# Designing a minibinder for a hemerythrin-like protein

The target is a hemerythrin-like domain-containing protein from Alphaproteobacteria.

Target sequence: MPLMQWDAALDIGVEAMNEDHREILDVMNQIHDAHGRGQSGAVINLLVANLAEVCSAHFADEEAYMARIGYPGLASHKIIHQHLLGEYAKHAEAIKANGGRANDEFFGFLRRWLVAHIKGIDAKYGAHAKGAKLRA

Starting binder: MSESEKFSKEFRKFLERIIKRVLGDYEVEIRRIRDFYVVVIREPDKKILDTAVVDPHKKHRFKVIAENVTEEEAEEIIKEQ

Structure prediction before any mutation:
């Protein structure tokens, strides 16, 4: 059973960013599936590092997009991205220190982390992009 | 050196840094098969080898596309890409 499935509530109206969010979701589900198969150790640590790299690259792409559309909240969004990566890194270090063992706390964090990011802050720049196209 | 060769060298160094950071206590071999990397890992507490098939990505990121496969299975997965 996947950790989380894509649904319409996650659509922010910017398909390139929706695609990045689907990739993040896919890696989250990959970690959850590997854990459900009883995997621990090096493979889990590598998958957790993979997710960190995907999120970091996505945040950079997202910030570039927000700059292109003149989103006034870009500076605040960057700070939120730095905080989200820091929270993830704490979980990643805890998993590494525990022999590459993921747990329910980590997966609960991933669900809340992704939803808060998309619905809490990304939807706002999506709405801005829609308004900008209508005014052009 | 071609653009493809430059990318491959840069990606391998990047992957090696990630592996050293998160797998530094493991015995790890990185093998290149076509445009993919197979990371072969000996776990300290386990008697089996773990594997990961790594697809390079252009944005300084990577994707693990298979885990715990044999070398033969990794080759088949890579052919299907």
């Amino acid at each position: 059973m996947p950790l989380m499935q894509w649904d319409a509530a996650l659509d922010i109206g910017v398909e390139a960013m929706n695609e990045d969010h689907r990739e993040i979701l896919d890696v989250m589900n990959q970690i959850h599936d590997a854990h459900g198969r009883g995997q621990s150790g090096a493979v889990i640590n590598l998958l957790v590092a993979n997710l960190a790299e995907v999120c970091s690259a996505h945040f950079a792409d997202e910030e570039a997009y927000m700059a292109r559309i003149g989103y006034p909240g870009l500076a605040s969004h960057k700070i939120i991205h730095q905080h989200l990566l820091g929270e993830y890194a704490k979980h990643a270090e805890a998993i590494k220190a525990n022999g590459g063992r993921a747990n329910d706390e980590f997966f609960g964090f991933l669900r809340r982390w992704l939803v808060a990011h998309i619905k809490g802050i990304d939807a706002k720049y999506g709405a801005h992009a829609k308004g900008a196209k209508l005014r052009a | 050196m071609s653009e493809s060769e430059k990318f491959s060298k840069e990606f391998r160094k990047f992957l090696e840094r990630i592996i050293k950071r998160v797998l530094g206590d493991y015995e790890v071999e990185i093998r290149r098969i076509r445009d993919f990397y197979v990371v072969v890992i000996r776990e300290p507490d386990k008697k089996i080898l773990d594997t990961a098939v790594v697809d390079p990505h252009k944005k300084h990121r990577f994707k693990v596309i298979a885990e715990n496969v044999t070398e033969e299975e990794a080759e088949e997965i890579i052919k299907e890409q």

All structures and binding effects here are model predictions, so experiments might show something different.

## Trial 1: V64I

Is predicted binding impaired by V64I?

Result: No, it is preserved, and the starting design remains the baseline. On the binder's fourth strand, Ile64 lies against target Leu46, Leu47 and Asn50, just as valine does. It keeps the backbone hydrogen bond to Gln30 but loses the one to Asn50, while binder Arg61 gains a salt bridge to target Asp20. The site appears to accept either branched hydrophobic side chain.

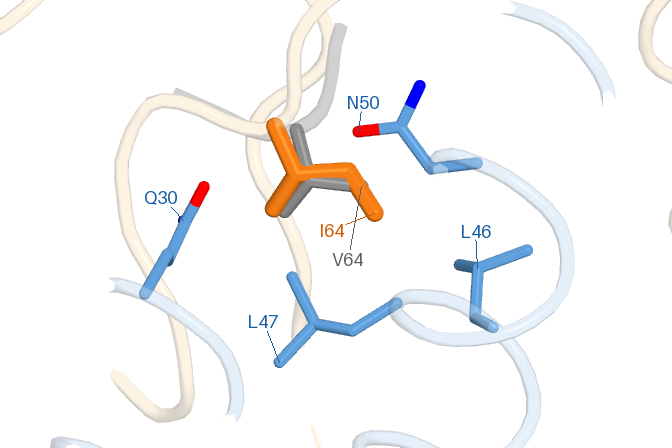
V64I beside target Gln30, Leu46, Leu47 and Asn50, with the old side chain gray, the new one orange and target residues blue. Here and below, any dashes link polar atoms that lie close in one sampled model; the discussion ignores those that don't recur across predictions.

## Trial 2: L23P

True or false: L23P weakens predicted binding to the target.

Result: True, it becomes much weaker, and the swap is dropped. Leu23, in a binder loop, rests against target Ala42. With proline, no reliable bound arrangement emerges. Losing leucine's nonpolar fit may be responsible, and proline could also distort the loop.

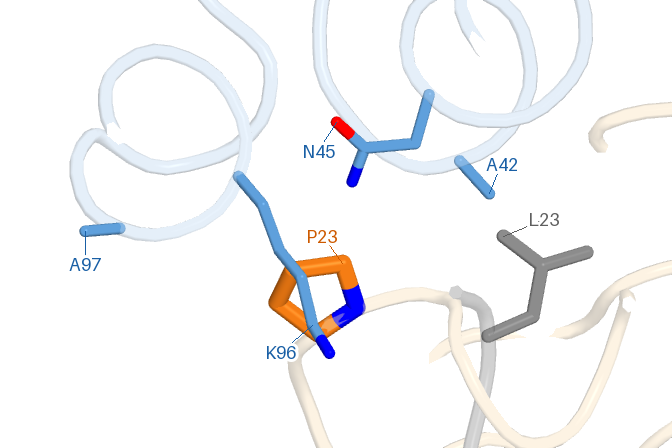
L23P, overlaid on the earlier design's pose, near target Ala42, Asn45, Lys96 and Ala97.

## Trial 3: H60R

For the H60R variant, indicate the direction of any change in predicted binding.

Result: Downward, so the baseline stands. Both histidine and arginine in this binder loop only graze target Glu53, and the new positive charge finds no salt bridge. Binder Arg61 picks up target Asp20, but binder Phe62 leaves target Glu53 and binder Val64 loses its hold on target Asn50. The cost may therefore come from unsettling the adjoining strand.

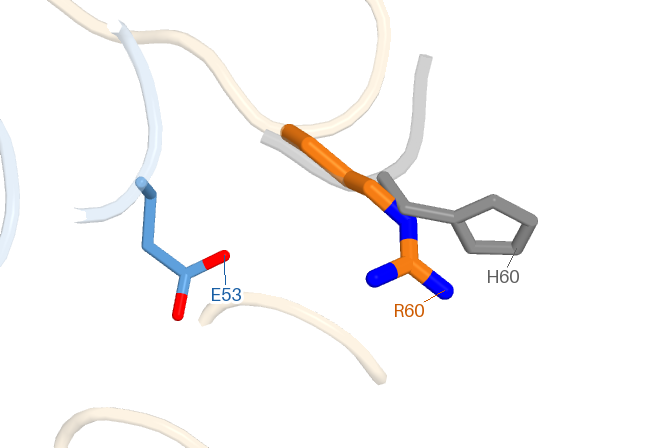
H60R near target Glu53.

## Trial 4: E67Y

Should I expect E67Y to boost binding?

Result: Yes, a boost is predicted, and this variant becomes the baseline. Glu67, on the binder's fourth strand, forms a salt bridge with target Arg37 and touches Val43. Tyrosine gives up the bridge but spreads across target Gln30, Ala34, Gln39, Val43 and Leu47. Covering this partly nonpolar patch with a ring seems to be worth more than an exposed charge pair.

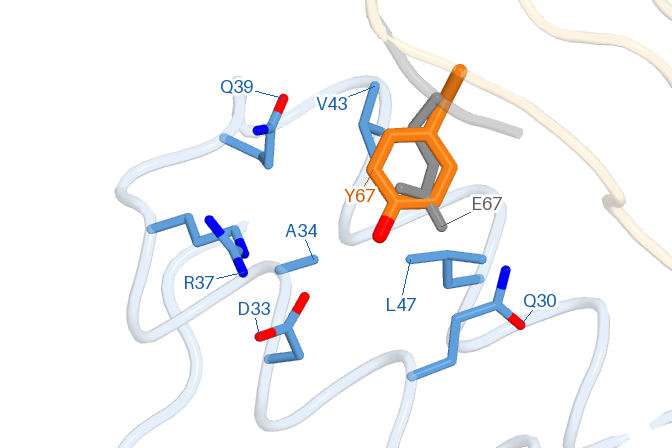
E67Y among target Gln30, Ala34, Arg37, Gln39, Val43 and Leu47.

## Trial 5: K59R/K63Y

Is K59R/K63Y likely to strengthen binding?

Result: No, the pair is predicted to weaken it, and neither swap is kept. At binder loop position 59, arginine retains lysine's salt bridge to target Asp20 and adds one to Asp61. On the fourth strand, Tyr63 replaces lysine's bridge to target Glu23 with packing against Glu23 and Val27. Removing a positive charge from this acidic area could hurt, but the two effects cannot be separated.

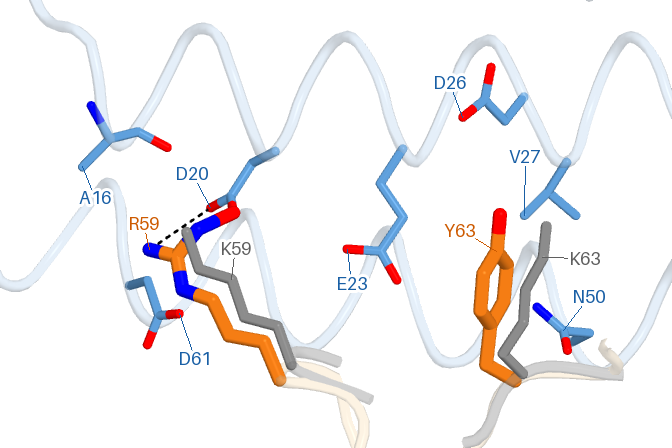
K59R/K63Y with target Asp20, Glu23, Val27 and Asp61.

## Trial 6: L23K/V64I

Is predicted binding impaired by L23K/V64I?

Result: Yes, severely, and the baseline is unchanged. Lysine at binder position 23 abandons target Ala42 and merely brushes Lys96, Ala97 and Gly99, while neighboring binder Val22 loses target Ala49. Ile64 keeps the Gln30 hydrogen bond and the packing on target Leu46 and Leu47, but lets go of Asn50. Since V64I alone is neutral in the starting design, the likelier cause is putting a charge in place of a nonpolar contact.

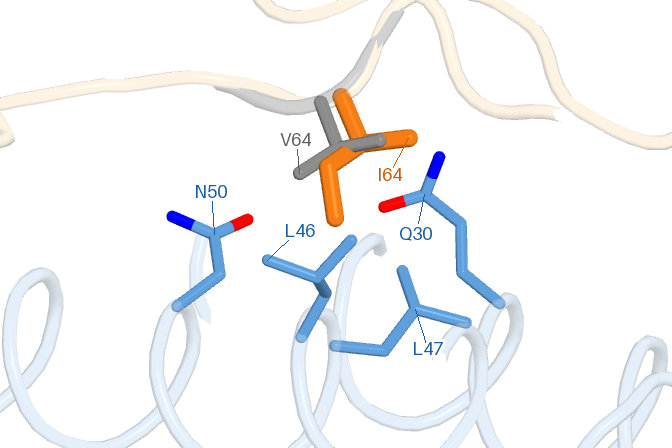
The V64I swap of L23K/V64I, with target Gln30, Leu46, Leu47 and Asn50.

## Trial 7: R21K/R61I

True or false: R21K/R61I makes the design a weaker binder in the predictions.

Result: True, it is predicted to be weaker, and both swaps are discarded. Lys21, in the binder's first helix, preserves the backbone hydrogen bond to target Lys96. On the fourth strand, the baseline's Arg61 only skims target Ala57, whereas isoleucine meets Val54. However, binder Lys59, His60 and Phe62 lose target Asp20, Glu23 and Glu53, respectively. These losses may outweigh the gain, though neither swap can be singled out.

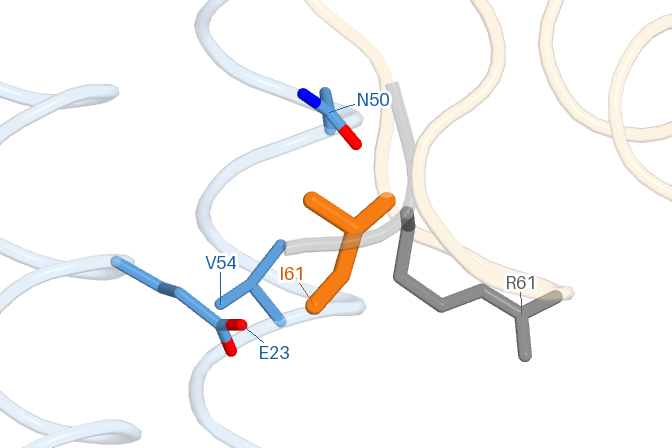
The R61I swap of R21K/R61I near target Glu23, Asn50 and Val54, with the old binder overlaid on the new pose.

## Trial 8: Y26R

For the Y26R variant, which way does predicted binding move, if at all?

Result: Sharply downward, so tyrosine stays. Binder Tyr26 sits in a loop and joins Leu23 against target Ala42, whereas arginine makes no lasting contact. Contacts also shift elsewhere, with binder Val22 leaving target Ala49 and binder Phe62 leaving target Glu53. A flexible, charged side chain seems a poor substitute for a ring over alanine's methyl group.

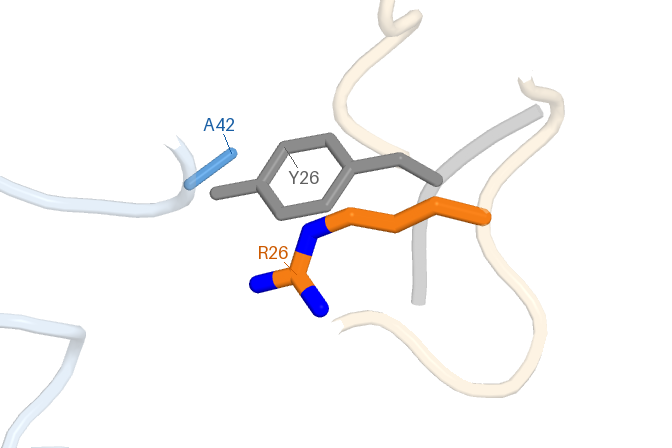
Y26R beside target Ala42.

## Trial 9: Y26F

Should I expect Y26F to boost binding?

Result: No, expect a decline, and the baseline holds. Binder Phe26 still rests on target Ala42. Farther away, binder Arg61 gains salt bridges to target Asp20 and Glu23 as binder Lys59 and His60 lose their contacts with those residues. Tyrosine's hydroxyl appears to matter, but the contacts do not reveal why.

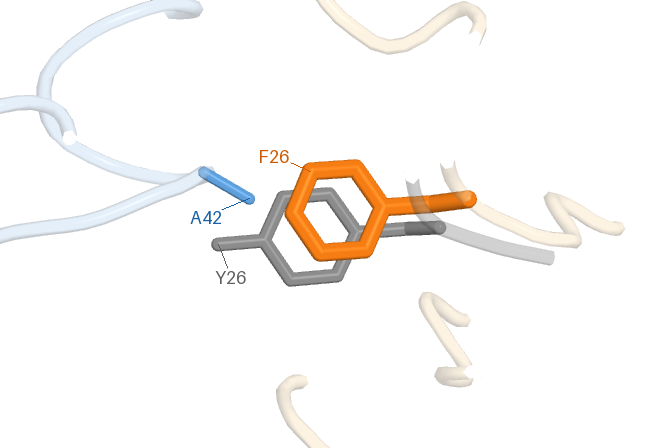
Y26F beside target Ala42.

## Trial 10: Y26A/Y67W

Is Y26A/Y67W likely to strengthen binding?

Result: No, it is predicted to weaken it greatly, and the pair is dropped. Binder Ala26 no longer holds target Ala42. Binder Trp67 keeps target Ala34 and Val43 but loses tyrosine's contacts with Gln30, Gln39 and Leu47, and the whole binder shifts on the target. Alanine may be too short and tryptophan too bulky, but their shares of the loss are unknown.

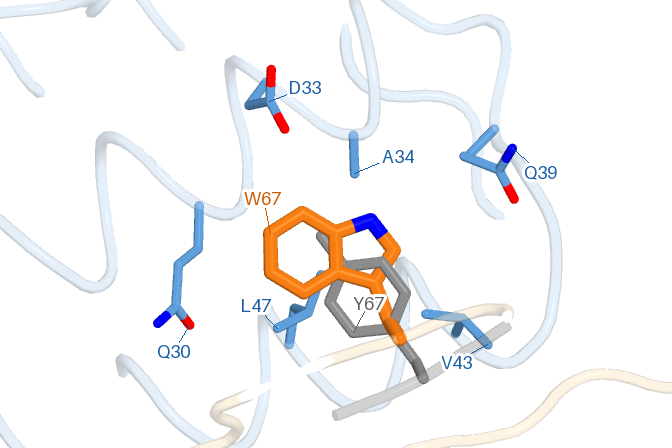
The Y67W swap of Y26A/Y67W, with target Gln30, Ala34, Gln39, Val43 and Leu47.

## Trial 11: L49Q

Is predicted binding impaired by L49Q?

Result: No, it stays about level, and the baseline keeps leucine. Leu49, on the binder's third strand, touches Ser40 in a target loop, while glutamine finds no stable partner. Binder Arg61 again takes over target Asp20 and Glu23 from its neighbors. The leucine-serine contact seems to contribute little.

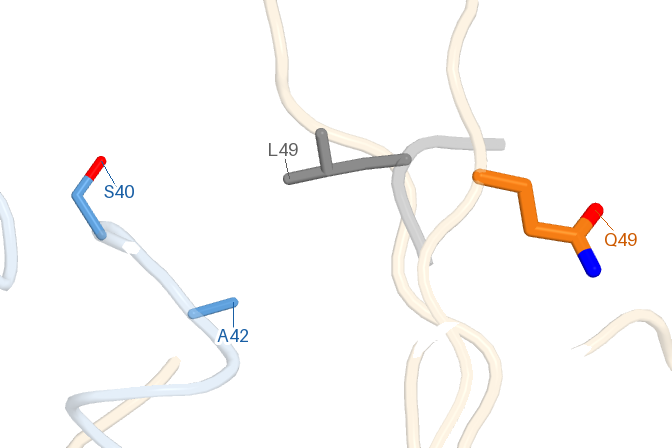
L49Q near target Ser40 and Ala42.

## Trial 12: L23W

True or false: L23W weakens predicted binding to the target.

Result: True, by a wide margin, so leucine stays. The binder's Leu23 contact with target Ala42 gives way to a complex that cannot be placed with confidence. Being hydrophobic is apparently not enough. Taken with the proline and lysine variants, this suggests that the site needs leucine's size and shape as well.

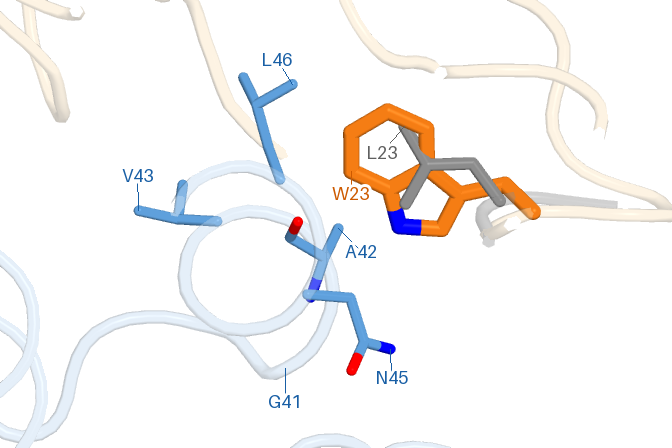
L23W with target Gly41, Ala42, Val43, Asn45 and Leu46.

## Trial 13: L49F

For the L49F variant, indicate the direction of any change in predicted binding.

Result: There is no directional change, and the swap is not adopted. Like glutamine, phenylalanine at binder position 49 loses target Ser40 and gains no steady contact in return. Tolerance of both a polar and an aromatic side chain suggests that this position is peripheral.

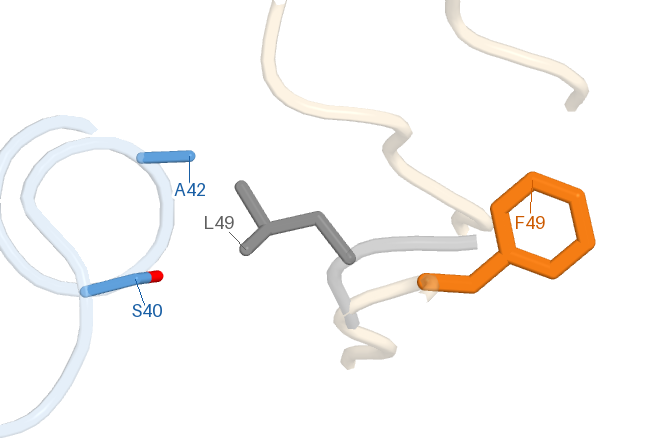
L49F near target Ser40 and Ala42.

## Trial 14: Y67R

Should I expect Y67R to boost binding?

Result: No, expect a steep decline, so the baseline keeps Tyr67. Arginine forms a salt bridge with target Asp33 and a hydrogen bond with Gln39, and still touches Val43. It gives up tyrosine's packing on Gln30, Ala34 and Leu47, and binder Val64 loses its backbone bond to target Gln30. As with the original glutamate, a charge pair seems unable to match the ring's coverage.

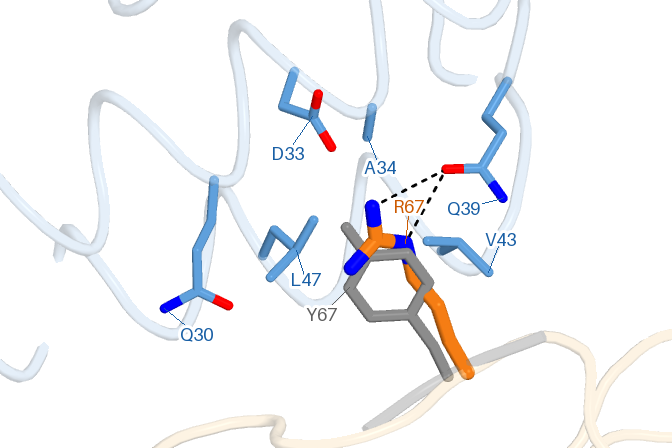
Y67R among target Gln30, Asp33, Ala34, Gln39, Val43 and Leu47.

## Trial 15: F14A

Is F14A likely to strengthen binding?

Result: No, it probably weakens it according to the prediction, and the swap is dropped. Phe14, in the binder's first helix, lies against target Glu53, and alanine makes no persistent contact. Glutamate has a nonpolar stretch below its charged tip, so the ring may be useful for covering it. It may also help support the binder's own fold.

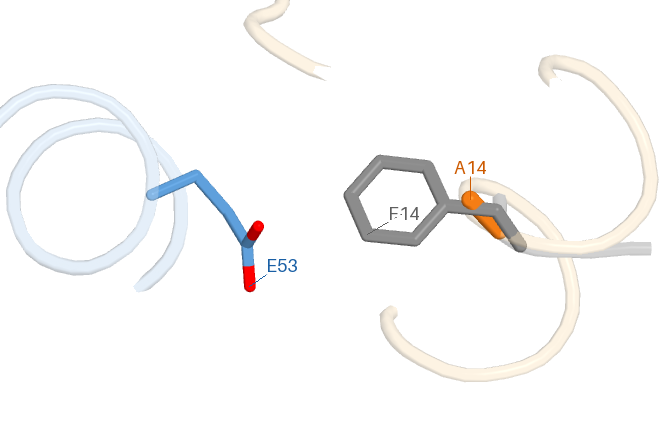
F14A beside target Glu53.

## Trial 16: R61Y

Is predicted binding impaired by R61Y?

Result: Not at all, it is enhanced, and this variant becomes the baseline. Where binder Arg61 only grazes target Ala57, tyrosine nestles against target Glu23, Val27 and Val54 and hydrogen-bonds to Asp26. Binder Arg17 and Lys58 gain salt bridges to target Glu53 and Asp20, respectively.

The neighboring contacts lost with R21K/R61I are lost here too, so they cannot alone decide the outcome. Tyrosine probably compensates by covering both valines while offering a hydroxyl to the acidic rim, which isoleucine cannot do.

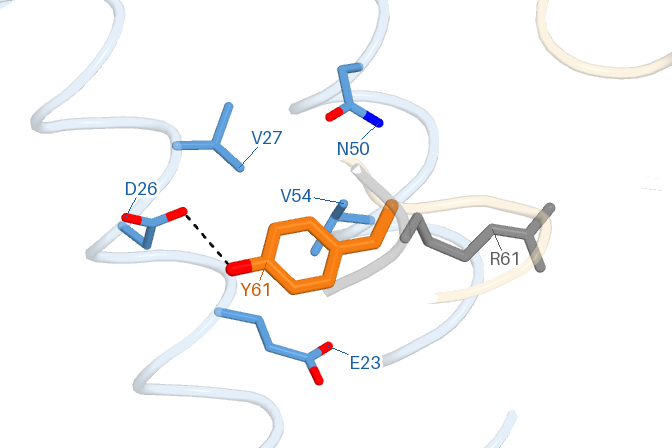
R61Y with target Glu23, Asp26, Val27 and Val54, the old binder overlaid on the new pose.

## Trial 17: H57A/H60Y

True or false: H57A/H60Y makes the design a weaker binder in the predictions.

Result: True, it is predicted to be far weaker, and neither swap is kept. Position 57, on the binder's third strand, has no stable target contact as either histidine or alanine. Binder His60 now makes a backbone hydrogen bond to target Asn50 and rests on Val54 and Ala57, whereas tyrosine only skims Asn50, Glu53 and Val54. Together with H60R, this points to a poor fit for larger residues at 60, though H57A could also alter the binder's shape.

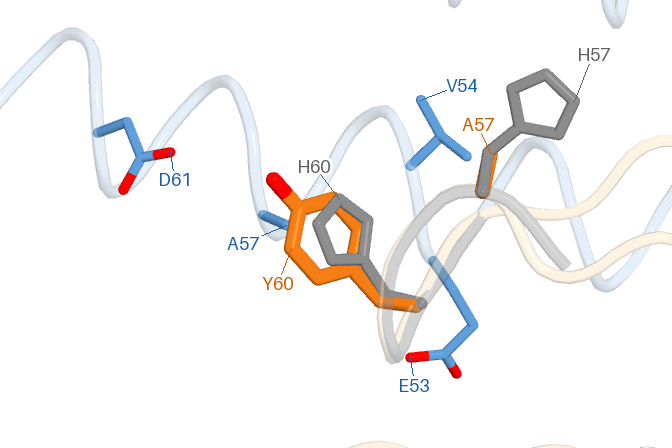
H57A/H60Y with target Glu53, Val54, Ala57 and Asp61.

## Trial 18: A52L/V64I

For the A52L/V64I variant, which way does predicted binding move, if at all?

Result: Upward, and both swaps enter the baseline. On the binder's third strand, Leu52 reaches target Val43, which alanine does not. Ile64 retains valine's contacts with target Gln30 and Leu47. Binder Phe62 gains a backbone bond to target Gln30 and binder Lys63 a salt bridge to target Asp26, while binder Asp50 loses target Ser40 and Val43. The added nonpolar contact is a plausible explanation, but A52L is never tested alone.

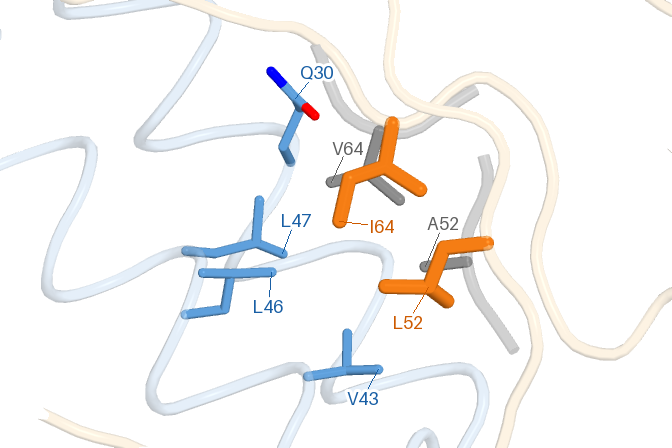
A52L/V64I with target Gln30, Val43, Leu46 and Leu47.

## What this target wants from a binder

The best design carries A52L/R61Y/V64I/E67Y. Its interface is modelled with confidence, and it is predicted to bind far better than the starting design.

Final binder: MSESEKFSKEFRKFLERIIKRVLGDYEVEIRRIRDFYVVVIREPDKKILDTLVVDPHKKHYFKIIAYNVTEEEAEEIIKEQ

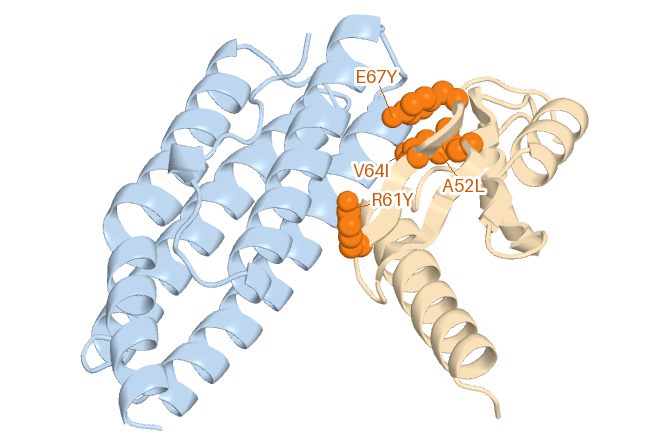
The final complex, with the target pale blue, the binder pale orange and the side chains that differ from the start as orange spheres.

The predictions favor a binder whose fourth strand lies along the target's helices, with backbone hydrogen bonds to target Gln30 and Asn50. Tyrosine suits binder position 61, where it covers target Val27 and Val54 and bonds to Asp26, and position 67, where it finally rests on target Gln39 and Val43. Between them, binder Phe62 covers target Leu46, and valine or isoleucine at 64 meets target Leu47. Leucine at binder position 52, favored together with Ile64, adds packing on target Val43.

The predictions also favor keeping binder Leu23 and Tyr26 against target Ala42, Phe14 against target Glu53, and histidine at binder position 60. Positive side chains line the acidic edges, with binder Arg17 and Arg21 pairing with target Glu53, binder Lys58 with target Asp20 and Glu23, and binder Lys63 with target Asp26. Binder position 49 tolerates variety.

They argue against charged residues at binder positions 23, 26 and 67, against proline or tryptophan at 23, and against larger residues at 60. Even removing the hydroxyl of binder Tyr26 carries a predicted cost, and a new salt bridge is no assurance of a gain.